User: The target is an anti-sigma factor antagonist: MKIKEKIVDHIAVLTLSGKMMGGPETTALHDHIKGLIQDGIKKVVIDLGEVKWMNSSGMGVLMACMTTLSNEGGKLVLARVSEKVNSLLIITQLIKVFETYETVDRAVAALKE

The starting antibody Fv is: VH: QVQLQESGPGLVKPSETLSLTCTVSGFLDEDYEYHWVRQAPGKGLEWLGVILVDGLARYNTPFTSRLTISVDTSKNQFSLKLSSVTAADTAVYYCARANLQGLDHWGQGTLVTVSS VL: EIVLTQSPDFQSVTPKEKVTITCRASQSVNSRLHWYQQKPDQSPKLLIKHASTLLSGIPSRFSGSGSGTDFTLTINSLEAEDAATYYCQQGLLLPLTFGQGTKLEIK

Predicted structure:
């Protein structure tokens, strides 16, 4: 799993690619979020458009990231959520917990408000 | 074309455990969800629960204390155990595969009668 | 729990007529509403997923519309083989729930 970062108006856009299965590569996302918080960036878009597969452990890492940001007064939203990931959000009962957006631009706009 | 087939006893005594197995042709596909649904005679459809291939299961609220769904990927099977059955559990039991919670493939169904 | 209420419970229809079945959700399910057909002694068959997407092999006389809380299944020119019970089902929140069913019979 690879992470590409872009900063837009103090909002971090993290584009993930590959598989999110809960292993060490997936937990590196949580460390990346902690680093952003240290740099004063507390609004994060997770762009899932290039994620090929996710299991329930990978979803747990997203939940941990959201909790860490929320505890610091920040916010995490999801963008470009595939039908597979939406299915996982429904089954894990997290569909009402995460804010999701069809595009990165809409997600960034939502975090500016 | 994926095929699902329910198997198990058609008659179960009250207070005992109803046990069913669904055999899936080919393999259990991680892209899909595997569900149990039942239908009492002359009644509507009732969702019982779902399992993912990684073993995560979720159950309808009335069944959380009595229902266990499990998966065996080596046998291409997922199973249902419903404990402490009563006559109210008499139904046709369906296994099904879903994509995005739309159940696009169903087994033929098996009638389970709970009777002394 | 999201309650789905179908209307009507029962309808007797003449072949070639247009049939409309409605499904109302107790809260928004966005577009995650599915329609099934069940003929006597058969398994349910998925007709339409996500409110309006026809599954492969389903005749084009079937269509679905709606979003949020109000959904419609339409059969544009009823055929004798369409006599069945029809169910809506929401796929947004667990537990997954079905409507009570609409039985169509041929006059």
């Amino acid at each position: 799993m690879k992470i590409k970062e872009k900063i837009v108006d103090h909002i971090a856009v993290l584009t993930l690619s590959g598989k999110m299965m809960g292993g060490p590569e997936t937990t590196a996302l949580h460390d990346h979020i902690k680093g952003l918080i240290q740099d004063g960036i507390k609004k994060v878009v997770i762009d899932l458009g290039e994620v090929k597969w996710m299991n329930s452990s990978g979803m747990g890492v997203l939940m941990a990231c959201m909790t860490t940001l929320s505890n610091e007064g920040g916010k995490l939203v999801l963008a470009r959520v595939s039908e597979k990931v939406n299915s996982l959000l429904i089954i894990t009962q997290l569909i009402k917990v995460f804010e999701t957006y069809e595009t990165v631009d809409r997600a960034v706009a939502a975090l500016k408000e | 074309q994926v095929q699902l087939q329910e198997s198990g006893p058609g008659l179960v005594k009250p207070s005992e455990t109803l046990s069913l197995t669904c055999t899936v042709s080919g393999f259990l596909d991680e892209d899909y969800e595997y569900h149990w649904v039942r239908q009492a005679p002359g009644k509507g459809l009732e969702w019982l629960g779902v399992i993912l291939v990684d073993g995560l299961a979720r159950y309808n609220t009335p069944f959380t204390s009595r229902l266990t769904i499990s998966v065996d990927t080596s046998k291409n099977q997922f199973s249902l155990k419903l404990s402490s059955v009563t006559a109210a559990d008499t139904a046709v039991y369906y296994c099904a595969r879903a994509n995005l919670q739309g159940l696009d493939h169903w087994g033929q169904g098996t009638l389970v009668t709970v009777s002394s | 729990e999201i309650v789905l209420t179908q209307s009507p419970d029962f309808q007797s229809v003449t072949p070639k007529e247009k049939v409309t079945i409605t499904c109302r959700a107790s809260q928004s399910v966005n577009s995650r509403l599915h329609w099934y057909q069940q003929k006597p002694d058969q398994s349910p068959k998925l007709l339409i997923k996500h409110a309006s997407t026809l599954l492969s092999g389903i005749p084009s006389r079937f269509s679905g519309s709606g979003s949020g809380t109000d959904f419609t299944l339409t059969i544009n020119s009823l055929e004798a083989e369409d006599a069945a019970t029809y169910y809506c089902q929401q796929g947004l929140l667990l537990p997954l729930t079905f409507g009570q069913g609409t039985k169509l019979e041929i006059k």

Model: The structures and binding outcomes here are model predictions, so experiments might show something different.

User: With each chain numbered sequentially, heavy L100 in CDR-H3 rests against target E83 and S87. Could L100G boost binding?

Model: No, it is predicted to reduce binding. Glycine hardly reaches either residue, and heavy Q101 loses its hydrogen bond to target S87 and its packing against I90 and I91. New contacts elsewhere apparently cannot compensate.

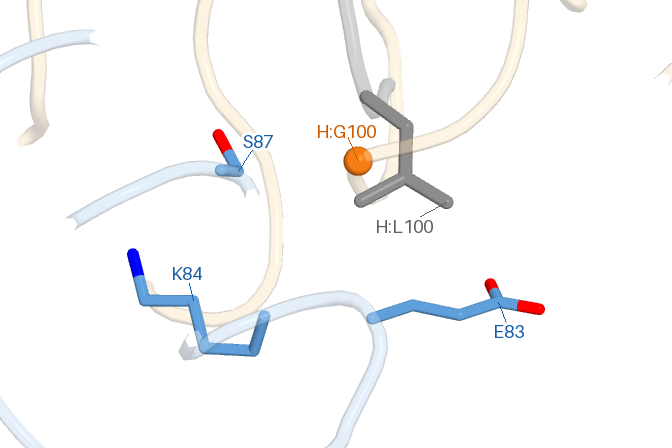
Heavy L100G beside target E83, K84 and S87, with the old side chain gray, the new orange and the target blue. Each close-up shows one of several predicted models, with close polar atoms joined by dashes; the text follows the consensus of the predictions, so the two can differ.

User: Light L94 in CDR-L3 packs against target I91 and Q93. Does L94T leave binding better or worse?

Model: Far worse, by prediction. Threonine hydrogen-bonds to target Q93 but gives up the packing, suggesting that leucine's nonpolar bulk matters more.

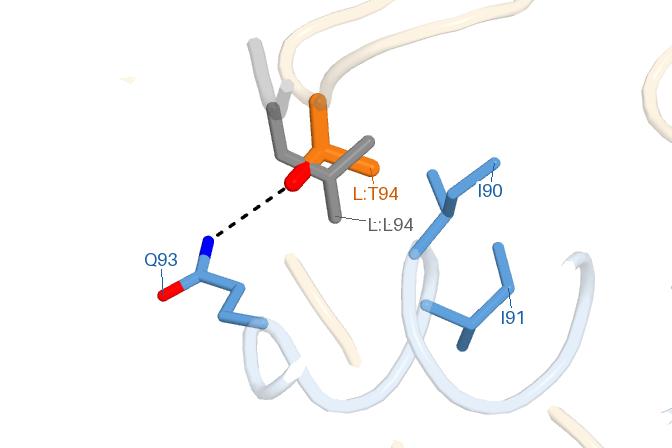
Light L94T with target I90, I91 and Q93.

User: Heavy L52 in CDR-H2 also leans on target I91. Weaker or stronger with L52P?

Model: Much weaker, as modelled. No reliable pose emerges, so contacts cannot explain it, though proline may distort the loop.

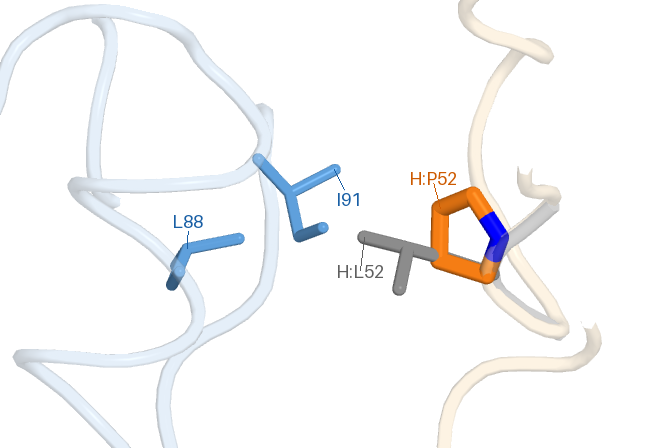
Heavy L52P laid onto the parent's pose, near target L88 and I91.

User: Heavy R58 in CDR-H2 only grazes target I91, T92 and Q93. Could R58Y improve affinity?

Model: No, predicted affinity drops sharply. The pose is uncertain, so a poor fit for the rigid ring is only a guess.

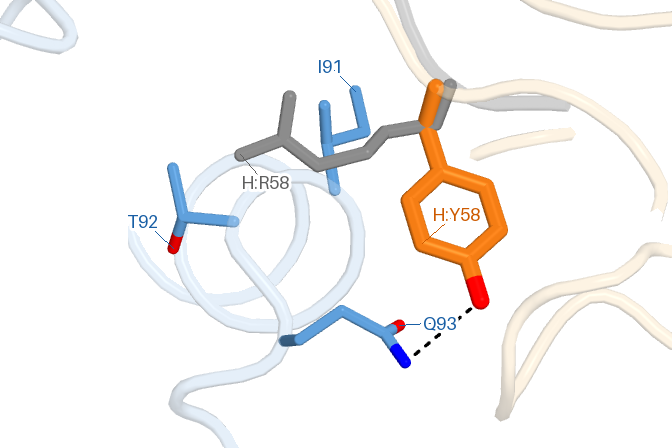
Heavy R58Y with target I91, T92 and Q93.

User: Heavy D54 in CDR-H2 hydrogen-bonds to the side chain and backbone of target S56. Is D54N better or worse?

Model: Predicted binding is far worse, with no dependable pose. Asparagine removes the charge and replaces an acceptor oxygen with a donor group, which may spoil those bonds.

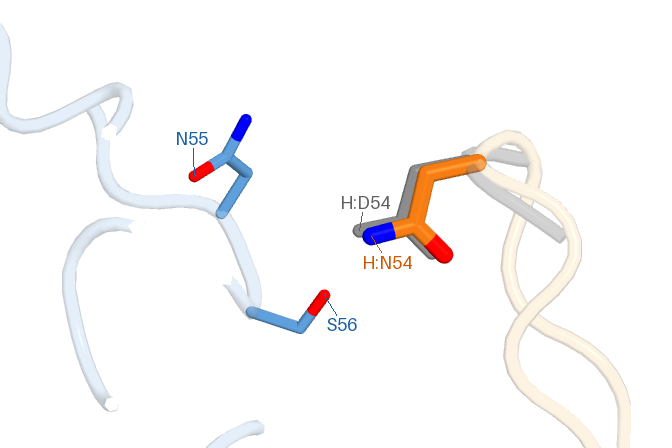
Heavy D54N laid onto the parent's pose, near target N55 and S56.

User: Light G91 in CDR-L3 just brushes target I90. Weaker or stronger with G91E?

Model: Much weaker, the predictions say. Glutamate still only brushes it, while the pose shifts and heavy L100 and Q101 lose contacts. There may be little room for a side chain here.

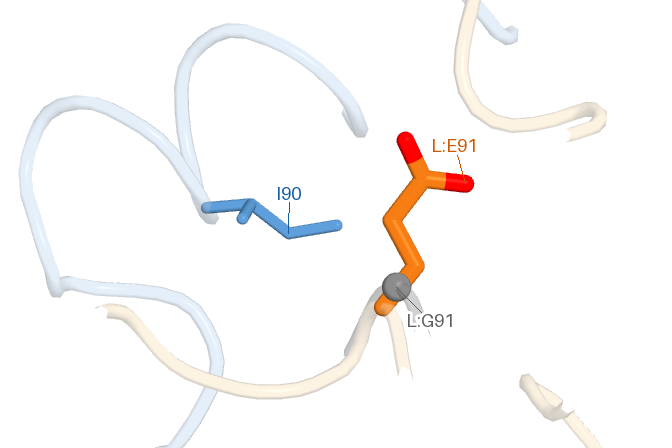
Light G91E with target I90.

User: Light L92 in CDR-L3 lightly touches target I90, I95 and K96. Could L92Q strengthen binding?

Model: Yes, it is predicted to, and this variant becomes the parent. Glutamine skims target I90 and I95, while heavy D31 gains a backbone hydrogen bond to target K84. A polar residue may suit this peripheral spot, though the local contacts explain little.

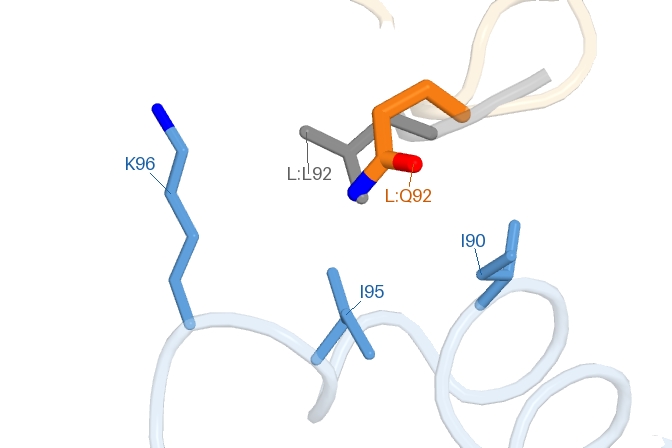
Light L92Q with target I90, I95 and K96.

User: Heavy D54 still bonds to target S56 in this parent. Does D54N fare better or worse here?

Model: Again, modelled binding is far worse. Asparagine scarcely meets target S56, and heavy L56, L100 and Q101 each lose packing. The aspartate seems to anchor the wider interface.

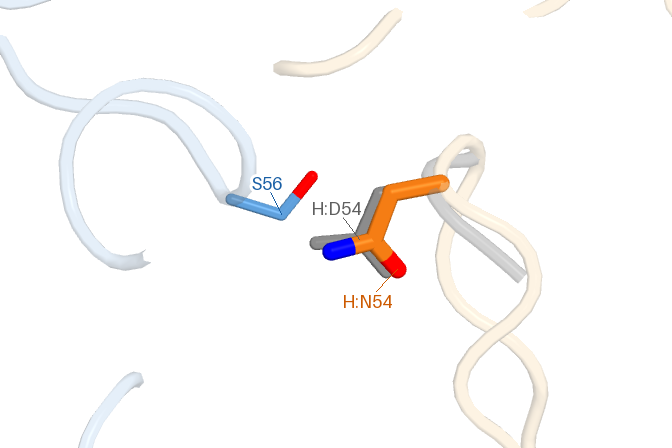
Heavy D54N near target S56, with the parent laid onto the new pose.

User: Heavy L56 in CDR-H2 lies against target S56 and T92, while heavy N99 in CDR-H3 has no steady partner. Weaker or stronger with L56F plus N99D?

Model: Predicted binding is stronger, and both carry into the new parent. Phenylalanine keeps those contacts and adds target I91, while aspartate forms a salt bridge with target K84. Either the broader packing or the charge pairing could be responsible, or both.

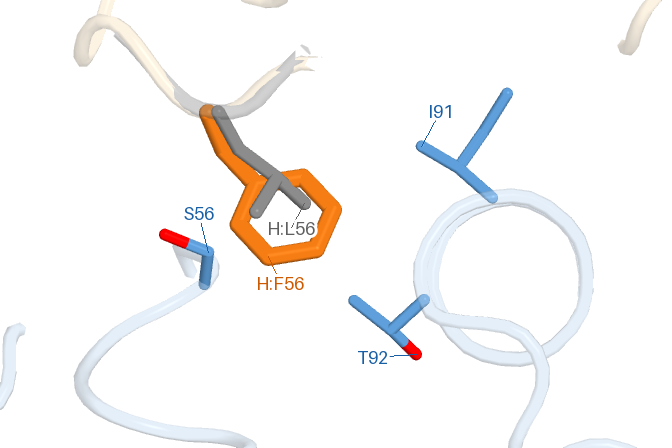
Heavy L56F with target S56, I91 and T92.

User: Light L93 packs against target K96, and light L94 against target I91 and Q93. Could L93N with L94Q boost binding?

Model: No, computed binding falls steeply. Asparagine only grazes target I90, and glutamine retains just the packing on target I91. Heavy E30, V50 and Q101 lose contacts too. This stretch of CDR-L3 probably needs nonpolar surface, though the two effects cannot be separated.

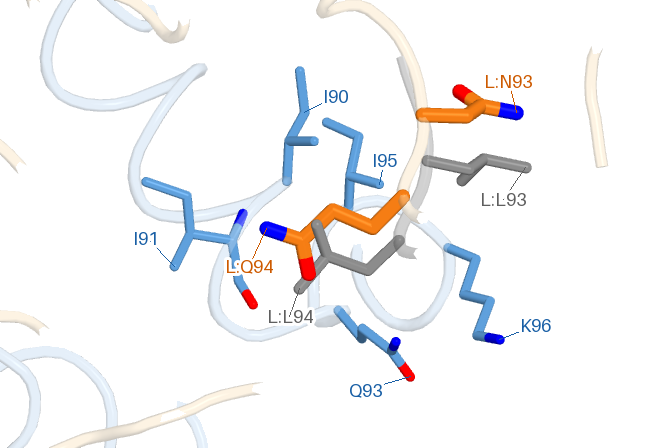
Light L93N and L94Q with target I90, I91, Q93, I95 and K96.

User: Heavy R58 now hydrogen-bonds to target Q93. Light R32 in CDR-L1 forms a salt bridge with target E83 and rests on target I90. Better or worse with heavy R58G and light R32Y?

Model: Neither; predicted binding is about equal, so the parent stays. Glycine makes no lasting contact, while tyrosine keeps target I90 and hydrogen-bonds to target N86. Both mutations may be harmless, or their effects may cancel.

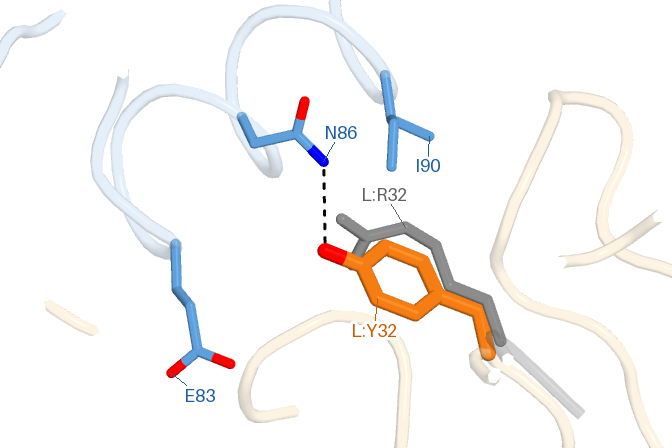
Light R32Y with target E83, N86 and I90.

User: That leaves heavy R58 bonded to target Q93. Weaker or stronger with R58N?

Model: Stronger in the predictions, making this the parent. Asparagine hydrogen-bonds to the backbone of target I91 instead. A compact polar side chain may be easier to hold in place than a long, flexible arginine.

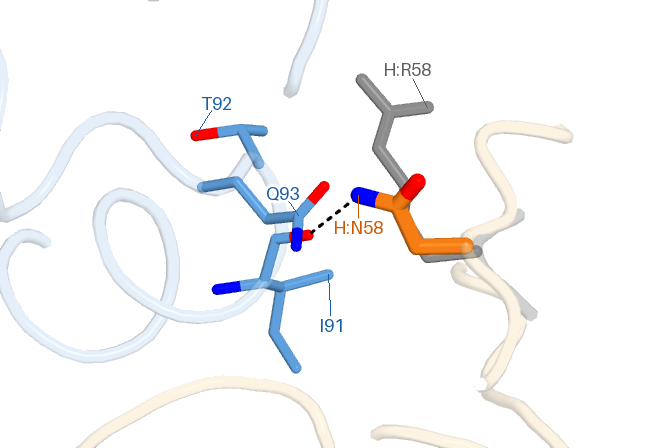
Heavy R58N with target I91, T92 and Q93.

User: Light G91 skims target I90, and light L94 now covers target I90, I91 and Q93. Could G91V with L94Y raise affinity?

Model: No, it is expected to lower affinity greatly. The antibody takes a different pose, with valine at target S56 and S57, and tyrosine against target M21, G22 and G23 and bonded to N55. The original arrangement probably cannot accommodate one or both larger residues.

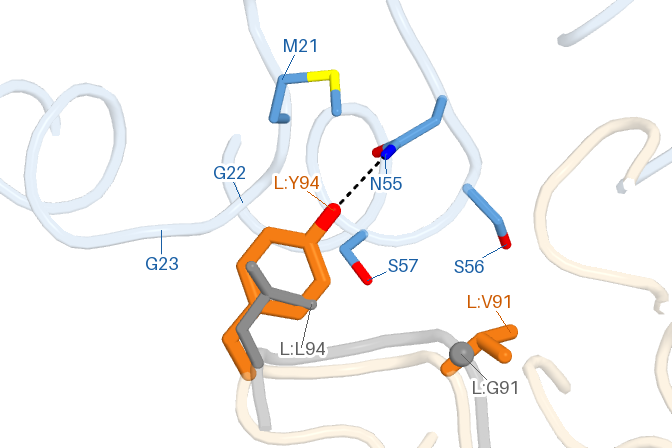
Light G91V and L94Y near target M21, G22, G23, N55, S56 and S57, with the parent laid onto the new pose.

User: Heavy L100 now lies against target E83 and K84. Heavy Q101 hydrogen-bonds to target S87 and packs against S87, I90 and I91. Is L100S with Q101G better or worse?

Model: Computed binding is worse. Serine only brushes target E83, K84 and S87, and glycine hardly reaches S87. Shortening both probably leaves CDR-H3 too little surface against this helix.

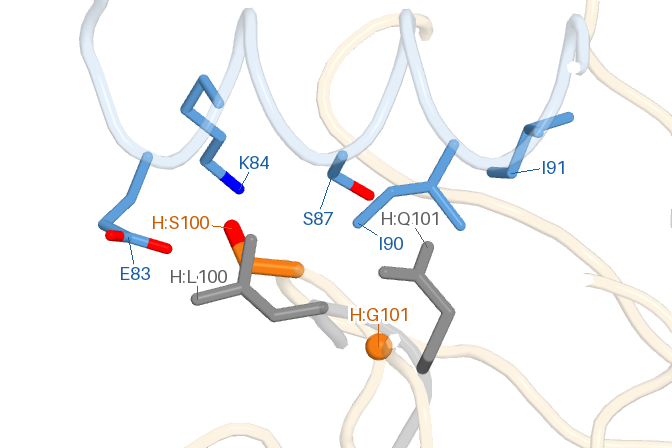
Heavy L100S and Q101G with target E83, K84, S87, I90 and I91.

User: Heavy F56 spans target S56, I91 and T92. Weaker or stronger with F56G?

Model: Much weaker, by prediction. Glycine keeps only a faint touch on target S56, and light L94 loses target I90. A new bond from heavy N58 to target Q93 apparently cannot replace the ring's packing.

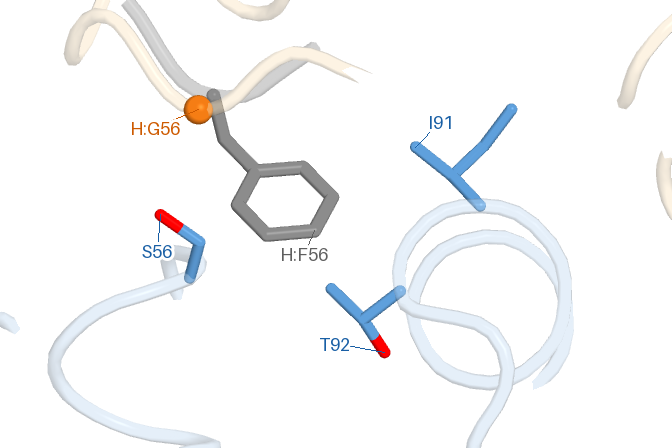
Heavy F56G with target S56, I91 and T92.

User: Heavy V50 in CDR-H2 sits against target I91. Could V50S boost binding?

Model: No, modelled binding weakens a great deal. Serine scarcely reaches target I91, and heavy F56 and Q101 stop packing there too, despite new hydrogen bonds nearby. Valine seems to support a hydrophobic pocket around that isoleucine.

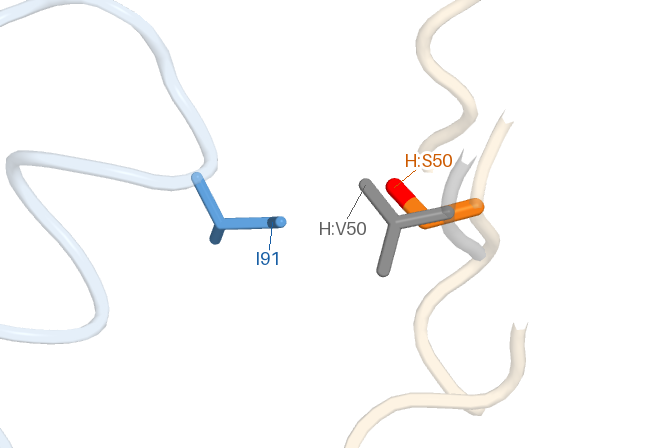
Heavy V50S with target I91.

User: Heavy E33 in CDR-H1 hydrogen-bonds to target S87 and presses on I91, while heavy D54 bonds to target S56. Better or worse with E33S and D54L?

Model: Binding is expected to be far worse. Serine merely grazes target I91, leucine rests on target N55, and heavy E30 loses target W53. The missing hydrogen bonds are a plausible cause, consistent with D54N, but E33S is never tested alone.

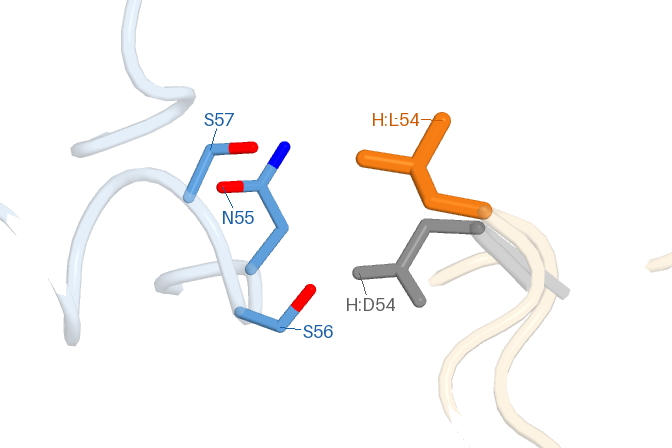
Heavy D54L with target N55, S56 and S57.

User: Which variant is best overall?

Model: The one combining light L92Q with heavy L56F, R58N and N99D, predicted to bind far better than the start and with a confident interface: VH: QVQLQESGPGLVKPSETLSLTCTVSGFLDEDYEYHWVRQAPGKGLEWLGVILVDGFANYNTPFTSRLTISVDTSKNQFSLKLSSVTAADTAVYYCARADLQGLDHWGQGTLVTVSS VL: EIVLTQSPDFQSVTPKEKVTITCRASQSVNSRLHWYQQKPDQSPKLLIKHASTLLSGIPSRFSGSGSGTDFTLTINSLEAEDAATYYCQQGQLLPLTFGQGTKLEIK

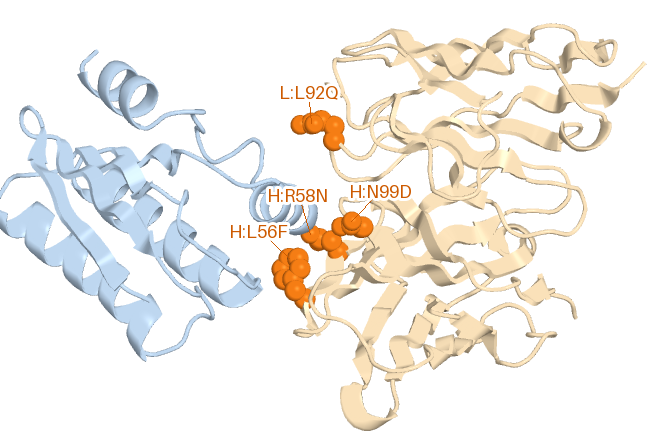
The final complex, with the target pale blue, the antibody pale orange and side chains that differ from the start as orange spheres.

User: What does this target want from a binder?

Model: The predictions favor a nonpolar cradle for helical target I91, built from heavy V50, L52 and F56 and light L94, with light L93 alongside against target K96. Around it they favor well-placed polar groups: aspartate at heavy 54 for target S56, asparagine at heavy 58 for the target I91 backbone, and heavy E33 and Q101 for target S87. Heavy L100 supplies bulk against target E83 and K84, and glutamine suits light 92. Heavy D99 pairs with target K84, though its separate contribution is unknown.

They disfavor shrinking the cradle or making it polar, even when new hydrogen bonds appear. They also argue against replacing heavy D54, placing proline at heavy 52 or tyrosine at heavy 58, and adding bulk at light G91.